# Fitting a nanobody to a DUF6985 domain

The site on this DUF6985 domain-containing protein mixes greasy side chains with charged ones across helices, strands and loops. A binder must cover nonpolar surface while compensating any polar groups it takes out of water.

Target sequence: MKKKNSQNTISYVVEDEGIAVDIILPRFGQQPIPVIYLESFEYNKQMKDAIDFITSHQIELYNIINNEMTTYISQVYNQDGNKALSQISLTKIYILLDEKDEYGLMFAWSGDSEHGIGIKMKNMSIVKIGAAEIAFL

Starting nanobody (VHH): QVQLQESGGGLVQSGGSLRLSCAASRNIISKLTVGWYRQAPGNQRELVASITTFGITDYVDSVKGRFTISRDIAENTVYLQMNSLNPEDTAVYYCKGMLLRNFNLTIYWGKGTQVTVSS

Modelled complex:
Amino acid sequence: MKKKNSQNTISYVVEDEGIAVDIILPRFGQQPIPVIYLESFEYNKQMKDAIDFITSHQIELYNIINNEMTTYISQVYNQDGNKALSQISLTKIYILLDEKDEYGLMFAWSGDSEHGIGIKMKNMSIVKIGAAEIAFL
Amino acid sequence: QVQLQESGGGLVQSGGSLRLSCAASRNIISKLTVGWYRQAPGNQRELVASITTFGITDYVDSVKGRFTISRDIAENTVYLQMNSLNPEDTAVYYCKGMLLRNFNLTIYWGKGTQVTVSS
Repeated sequence: MKKKNSQNTISYVVEDEGIAVDIILPRFGQQPIPVIYLESFEYNKQMKDAIDFITSHQIELYNIINNEMTTYISQVYNQDGNKALSQISLTKIYILLDEKDEYGLMFAWSGDSEHGIGIKMKNMSIVKIGAAEIAFL
Repeated sequence: QVQLQESGGGLVQSGGSLRLSCAASRNIISKLTVGWYRQAPGNQRELVASITTFGITDYVDSVKGRFTISRDIAENTVYLQMNSLNPEDTAVYYCKGMLLRNFNLTIYWGKGTQVTVSS
């Protein structure tokens, strides 16, 4: 269900997980990415600021994240991490309640479709990388 | 329908120990990412400890070395062992389960159990 407030053109939906807003991050792909304010059911300034931050820093974020994913895949799966990047797609972003400047990115990877890859960020720093569940912890 | 129920809270003297339990109403603990949260009066709820579906644990700095999260899949229960308790640990403790299926997340909250640490 989409709701549009009278002050802007941002469309959001209320889902079971919380409010979701679709954004396009060209550095990560052409498909819309749902940004979910986990367990929040009203759109607010924290979500807007997080979306603005991610969107405005996507070039640097892309580079930081890809470097970390290649290292992770090489160390954990003993595979060529650079070749694996073409098999990875960003599927969701989580903005975490009560954690200022923290957000999680969830990736699907055909090399491990059961577990995926999750990255927790604080601003431009990687806090943790692991399976998809890292993105919403 | 999954329900989470906390138990094991109570009153304990400073330096004492308690073990909290989070039991699921369905045989599902192996599929949940589980976190223990606490909320003291006037404060926001905060994550204390977590355990992933792979059994990987993490803790907030203030409880590292004192608290241990674990699970018993056969008993369908997650535990929080709390040692060396101090009055600042006084709070309502909540169990949160997170089930990820086909990249869709379902969240379950317990009702909470009170922990009070006297000086």

All structures and outcomes here are computed, with no laboratory measurement behind them. Residues are numbered sequentially along each chain, not by an antibody scheme. Each step makes substitutions in the incumbent, the best nanobody so far, and is compared with it.

## 1. L105Y

The nanobody's Leu105, in CDR3, lies against the target's Glu17, Tyr94 and Phe136. The predicted binding outlook for L105Y is strongly negative. No reliable complex emerges, so the cause is uncertain, but tyrosine may be too bulky here.

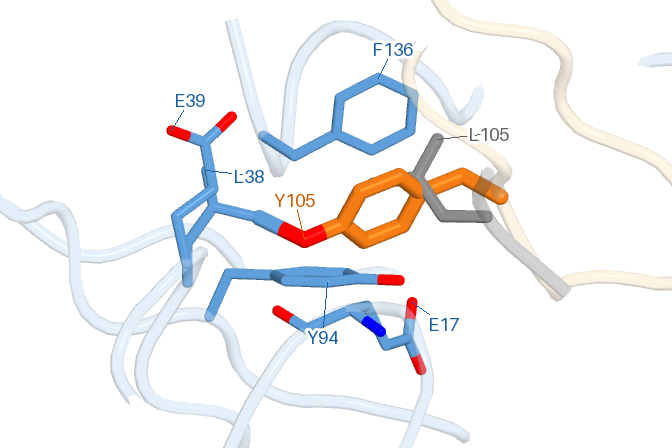
L105Y near target Glu17, Tyr94 and Phe136, with the old side chain gray, the new one orange and target residues blue. The close-ups each come from a single predicted structure, whose polar contacts are dashed; only those that persist from model to model count as bonds in the text.

## 2. L100F

Leu100, also in CDR3, touches the target's Met106 and Phe136. With L100F, predicted binding goes down. The variant has no convincing placement; perhaps a flat ring fits between these side chains less well than branched leucine.

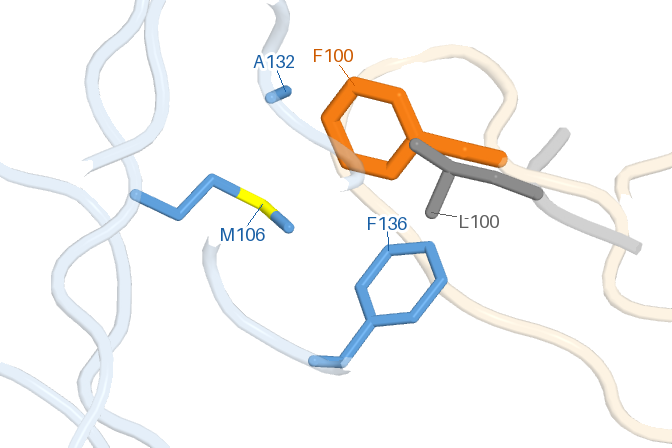
L100F beside target Met106, Ala132 and Phe136.

## 3. I107F

CDR3's Ile107 rests on the target's Leu38 and Glu39. Carrying I107F, the modelled complex appears far less stable than the incumbent's. Its geometry is uncertain, though a large, wholly nonpolar ring may be awkward beside the carboxylate.

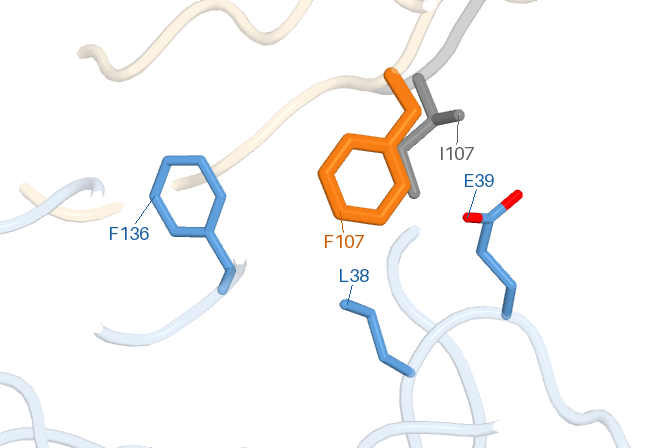
I107F with target Leu38, Glu39 and Phe136.

## 4. M98I

Met98 of CDR3 leans on the target's Phe136. Versus the incumbent, the M98I variant is predicted to bind about equally well. Isoleucine keeps the contact, suggesting that either nonpolar side chain serves. The nanobody's Asn104 and Leu105 backbone gain hydrogen bonds to target Lys92 and Glu17, respectively, without evident benefit. Met98 stays.

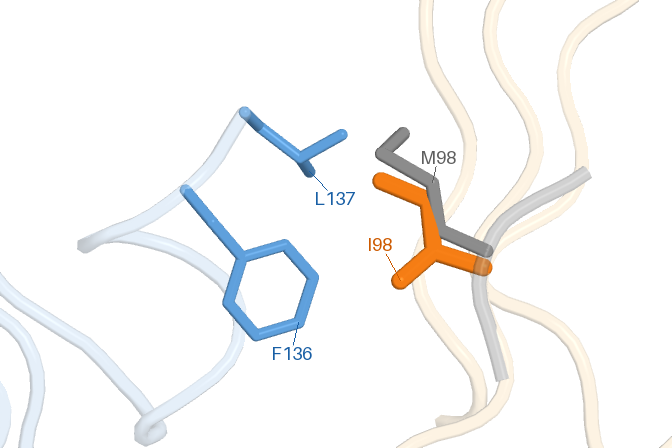
M98I next to target Phe136 and Leu137.

## 5. T53S/F54R/D58S

In CDR2, Thr53 hydrogen-bonds to the target's Glu133, Phe54 covers its His115 and Ala131, and Asp58 forms a salt bridge with its Lys128. Judged against the incumbent, the predicted hold of T53S/F54R/D58S is looser. No dependable structure results. Losing the ion pair or charging a nonpolar contact could each hurt, but the effects cannot be separated.

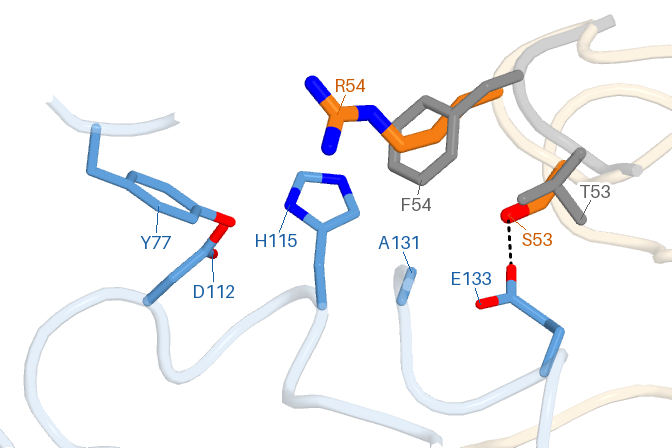
F54R and T53S near target His115, Ala131 and Glu133.

## 6. F54L

Here only CDR2's Phe54, over target His115 and Ala131, changes. The computed outlook for F54L is positive. Leucine keeps the contact with His115, though not Ala131. The contacts do not explain the gain; a smaller side chain may simply seat more easily. F54L enters the incumbent.

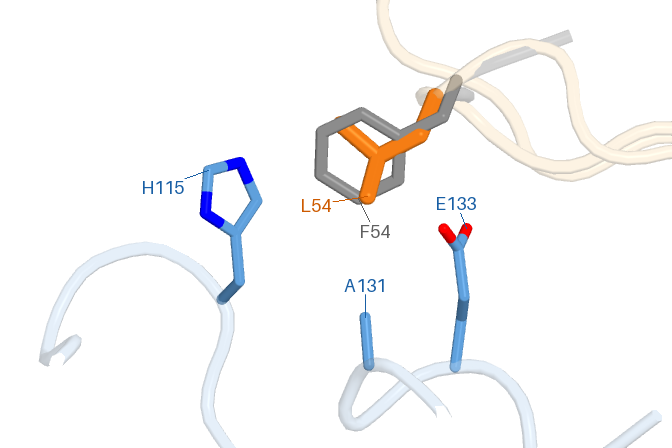
F54L with target His115, Ala131 and Glu133.

## 7. T33P

Thr33, in CDR1, hydrogen-bonds to the target's Glu133 and touches its Phe136 and Leu137. Under T33P, predicted binding falls sharply, and no trustworthy complex forms. Proline removes the backbone NH and restricts the chain, which may matter more than the lost hydroxyl.

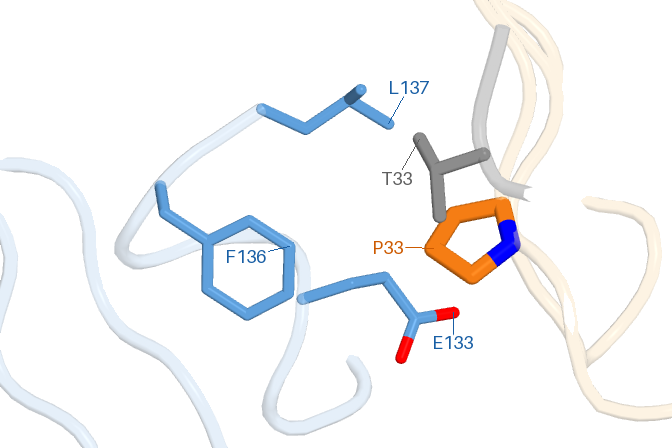
T33P beside target Glu133, Phe136 and Leu137.

## 8. L105A

CDR3's Leu105 now contacts the target's Leu38, Tyr94 and Phe136, and its backbone hydrogen-bonds to Glu17. With L105A, the modelled complex appears much less stable than the incumbent's. The binding mode becomes uncertain. With its present neighbours, the loop may depend on leucine to fill this space.

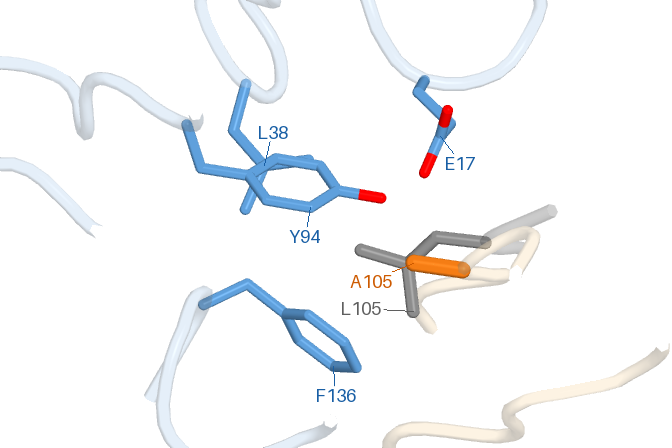
L105A among target Glu17, Leu38, Tyr94 and Phe136.

## 9. T33A/I56Q/I107H

These substitutions span all three CDRs. Thr33 hydrogen-bonds to target Glu133 and touches Phe136 and Leu137, Ile56 only grazes target Lys128, and Ile107 rests on target Leu38 and Glu39. Versus the incumbent, T33A/I56Q/I107H is predicted to be the stronger binder, and all three are carried forward.

Gln56 lies on the target's Gly130 and hydrogen-bonds to its Tyr72 and Ala131 backbone. Ala33 touches target Glu133, while His107 merely brushes target Glu39. The nanobody's Thr52 and Leu54 gain packing, but its Thr53 backbone bond and its Trp109 contacts are lost. The glutamine's bonds are a plausible source of the gain, although this step alone cannot assign credit.

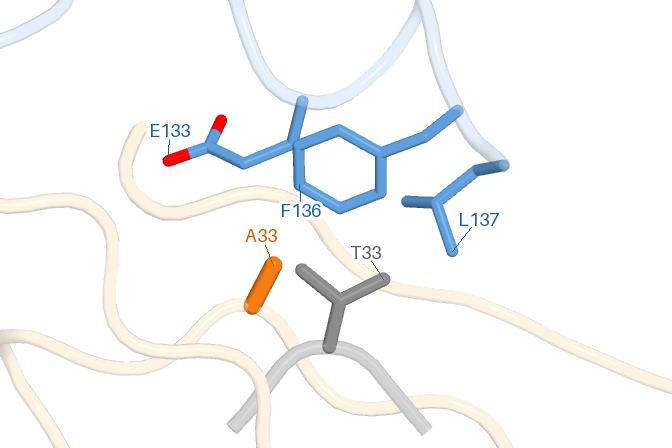
T33A with target Glu133, Phe136 and Leu137.

## 10. L54W

CDR2's Leu54 sits on the target's His115 and Ala131. Judged against the incumbent, the L54W variant's modelled hold is far looser. Tryptophan keeps His115 and reaches target Tyr77 but leaves Ala131. Since leucine also outperforms phenylalanine, this spot seems ill suited to large rings.

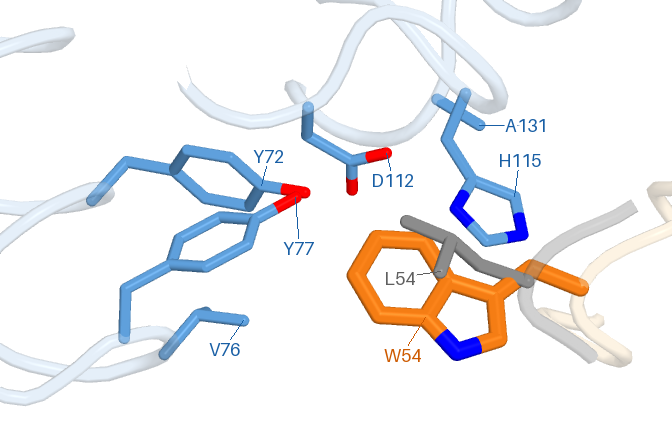
L54W near target Tyr77, His115 and Ala131.

## 11. T53I/L54I/F103Y

Thr53 hydrogen-bonds to target Glu133, and Leu54 covers target His115 and Ala131. CDR3's Phe103 touches target Thr91 and Ala108, with a backbone bond to Lys92. The predicted outlook for T53I/L54I/F103Y is strongly negative.

Ile54 keeps leucine's partners. Tyr103 retains the backbone bond, packs against target Met106 and Ala108, and hydrogen-bonds to the target's Ser113 backbone. Ile53 still touches Glu133 but offers it no hydroxyl. That unsatisfied carboxylate is one possible cost, though no substitution is isolated.

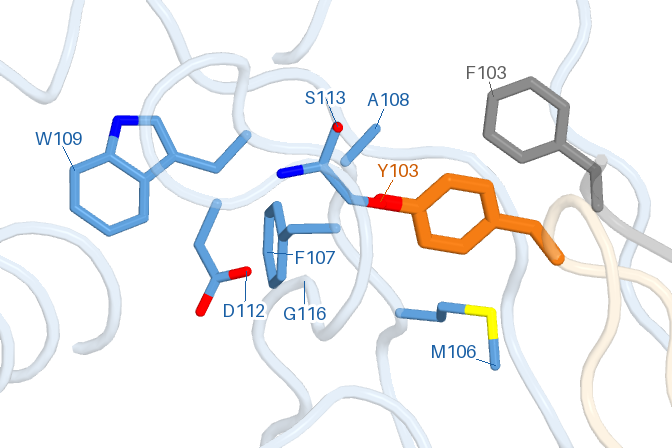
F103Y beside target Met106, Ala108 and Ser113.

## 12. Q56I

CDR2's Gln56 bridges the target's Tyr72 and Ala131 backbone, over Gly130. On reversion by Q56I, computed binding drops steeply, leaving no reliable structure. Isoleucine cannot make the amide's hydrogen bonds, which supports a real role for glutamine in step 9.

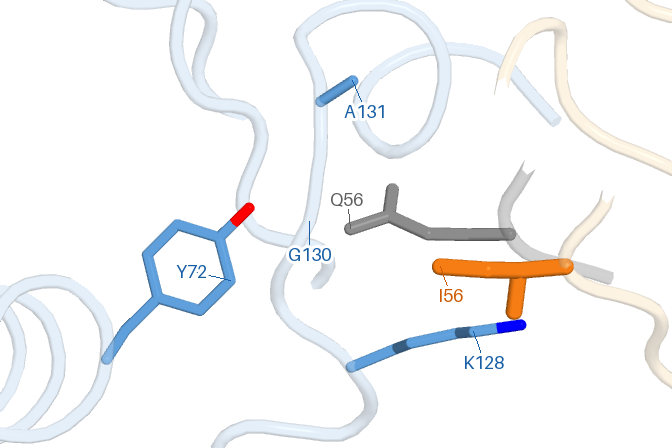
Q56I with target Tyr72, Gly130 and Ala131.

## 13. S50E

Ser50 of CDR2 touches the target's Leu137. Carrying S50E, the modelled complex appears far less stable than the incumbent's. Glutamate keeps that contact and even forms a salt bridge with target Lys128. However, the nanobody's Asp58 already serves that lysine, and removing water from a carboxylate beside leucine probably costs more than the bridge repays.

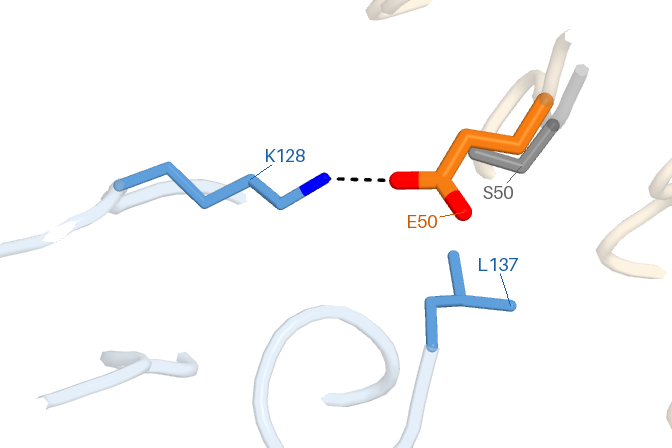
S50E near target Lys128 and Leu137.

## 14. L105A

The substitution of step 8 returns in the current incumbent, where CDR3's Leu105 touches target Glu17 and Phe136. Versus that incumbent, L105A is predicted to be the stronger binder, and it is retained.

Alanine still touches Phe136. The nanobody's His107 gains a hydrogen bond to target Glu17, its Asn104 another to target Lys92, and its framework Leu47 meets target Leu137. Trimming leucine may give histidine access to Glu17, an opportunity that isoleucine at position 107 could not use in step 8. The same substitution can thus have opposite effects in different backgrounds.

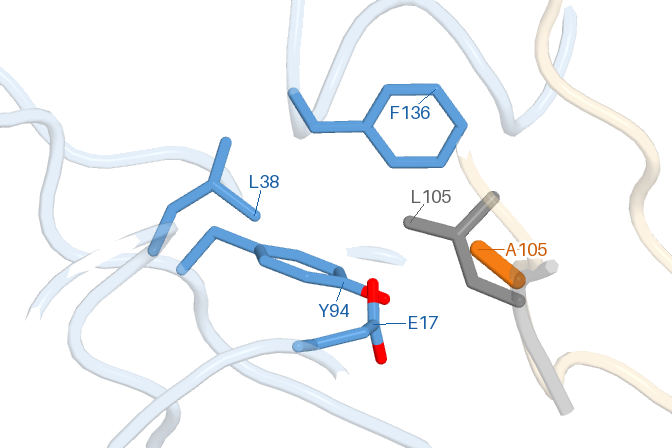
L105A with target Glu17, Leu38, Tyr94 and Phe136.

## 15. H107N

CDR3's His107 now hydrogen-bonds to the target's Glu17 and packs against Glu17, Leu38 and Phe136. Judged against the incumbent, the predicted hold of H107N is much looser. Asparagine makes no lasting target contact, and the framework contacts of Leu47 and Trp109 disappear. Polarity alone seems insufficient: histidine supplies both a donor and a ring to pack with.

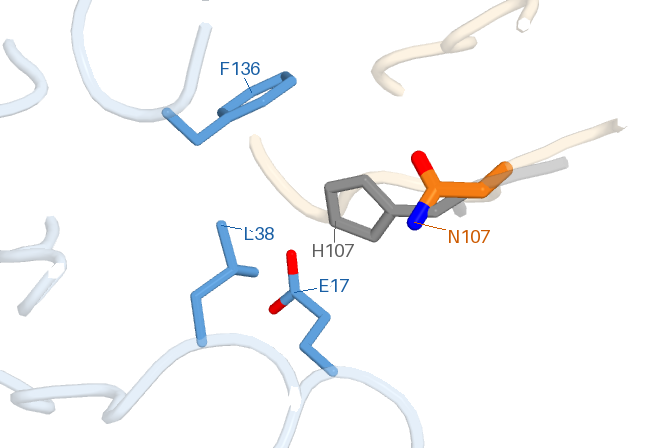
H107N beside target Glu17, Leu38 and Phe136.

## 16. S50F/D58Y/F103T

Ser50 touches target Leu137, and Asp58 pairs with target Lys128. Phe103 nestles among target Met106, Ala108, Gly116 and Ala132, its backbone bonded to Lys92. The computed outlook for S50F/D58Y/F103T is strongly negative.

Phe50 adds contact with target Ile134, but Tyr58 only leans on Lys128, and Thr103 keeps just the backbone bond. Losing the ion pair and the ring's packing may both contribute; their shares are unknown.

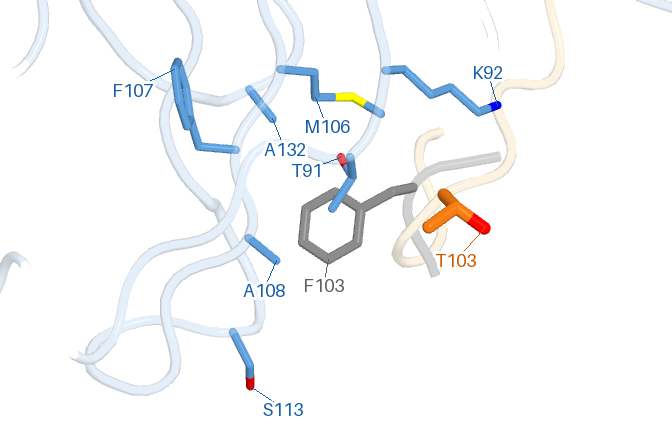
F103T near target Lys92, Met106, Ala108 and Ala132.

## 17. K96L

Lys96, at the base of CDR3, forms a salt bridge with the target's Glu39. With K96L, predicted binding goes far down. Leucine finds no steady partner, and the nanobody's His107 loses its bond to target Glu17 and its contact with Phe136. The lysine probably both balances Glu39 and helps position the loop.

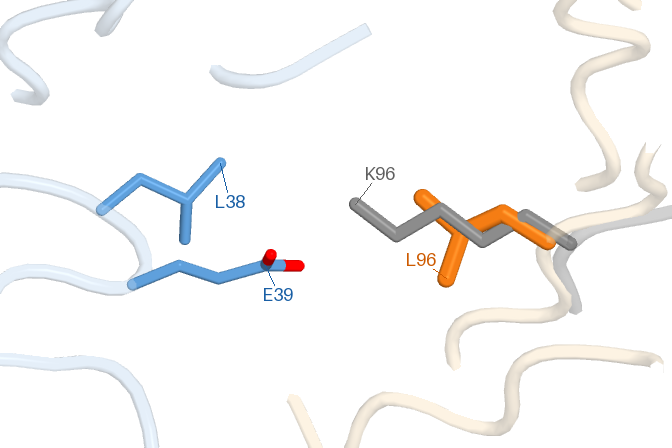
K96L with target Leu38 and Glu39.

## 18. T52I/F103W/H107L

CDR2's Thr52 touches target Ala131 and Ile134. Phe103 sits among target Met106, Ala108, Gly116 and Ala132, while His107 bonds to target Glu17 and covers Leu38 and Phe136. Carrying T52I/F103W/H107L, the modelled complex appears far less stable than the incumbent's.

Ile52 shifts to target Glu133, and Trp103 trades target Ala108 and Gly116 for His115. Leu107 touches target Leu38 and Glu39 but cannot bond to Glu17, and the nanobody's Gln56 loses its bond to target Tyr72. Added nonpolar bulk seems to displace specific interactions, though no single substitution can be blamed.

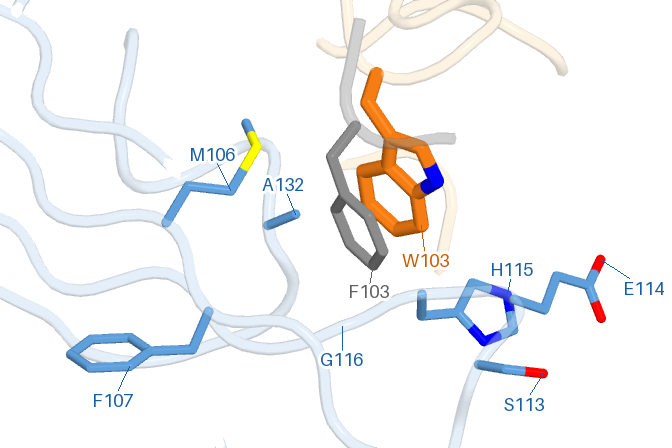
F103W among target Met106, His115, Gly116 and Ala132.

## What this target wants

The best design is that of step 14, carrying T33A/F54L/I56Q/L105A/I107H. Its interface is modelled with confidence, and it is predicted to bind far better than the starting nanobody.

Final sequence: QVQLQESGGGLVQSGGSLRLSCAASRNIISKLAVGWYRQAPGNQRELVASITTLGQTDYVDSVKGRFTISRDIAENTVYLQMNSLNPEDTAVYYCKGMLLRNFNATHYWGKGTQVTVSS

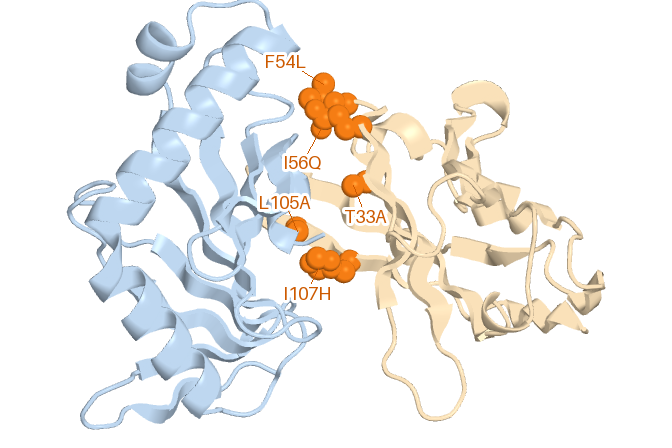
The final complex, with the target pale blue, the nanobody pale orange and side chains that differ from the start as orange spheres.

The predictions favor polar groups placed against specific partners: nanobody Lys96 for target Glu39, Gln56 for target Tyr72 and the Ala131 backbone, and His107 for target Glu17. Asp58 at target Lys128, Thr53 at target Glu133 and Phe103 over target Met106 and Ala108 also look worth keeping, although they are only ever changed in combination.

For nonpolar contacts, the predictions favor modest size: leucine at nanobody positions 54 and 100, and methionine or isoleucine at 98, against target Phe136. Alanine at 105 is favored only in the background containing His107. They disfavor large rings at 54, 100 and 105, phenylalanine or asparagine at 107, proline at 33 and an acid at 50. An added contact, even a salt bridge, is no guarantee of better predicted binding.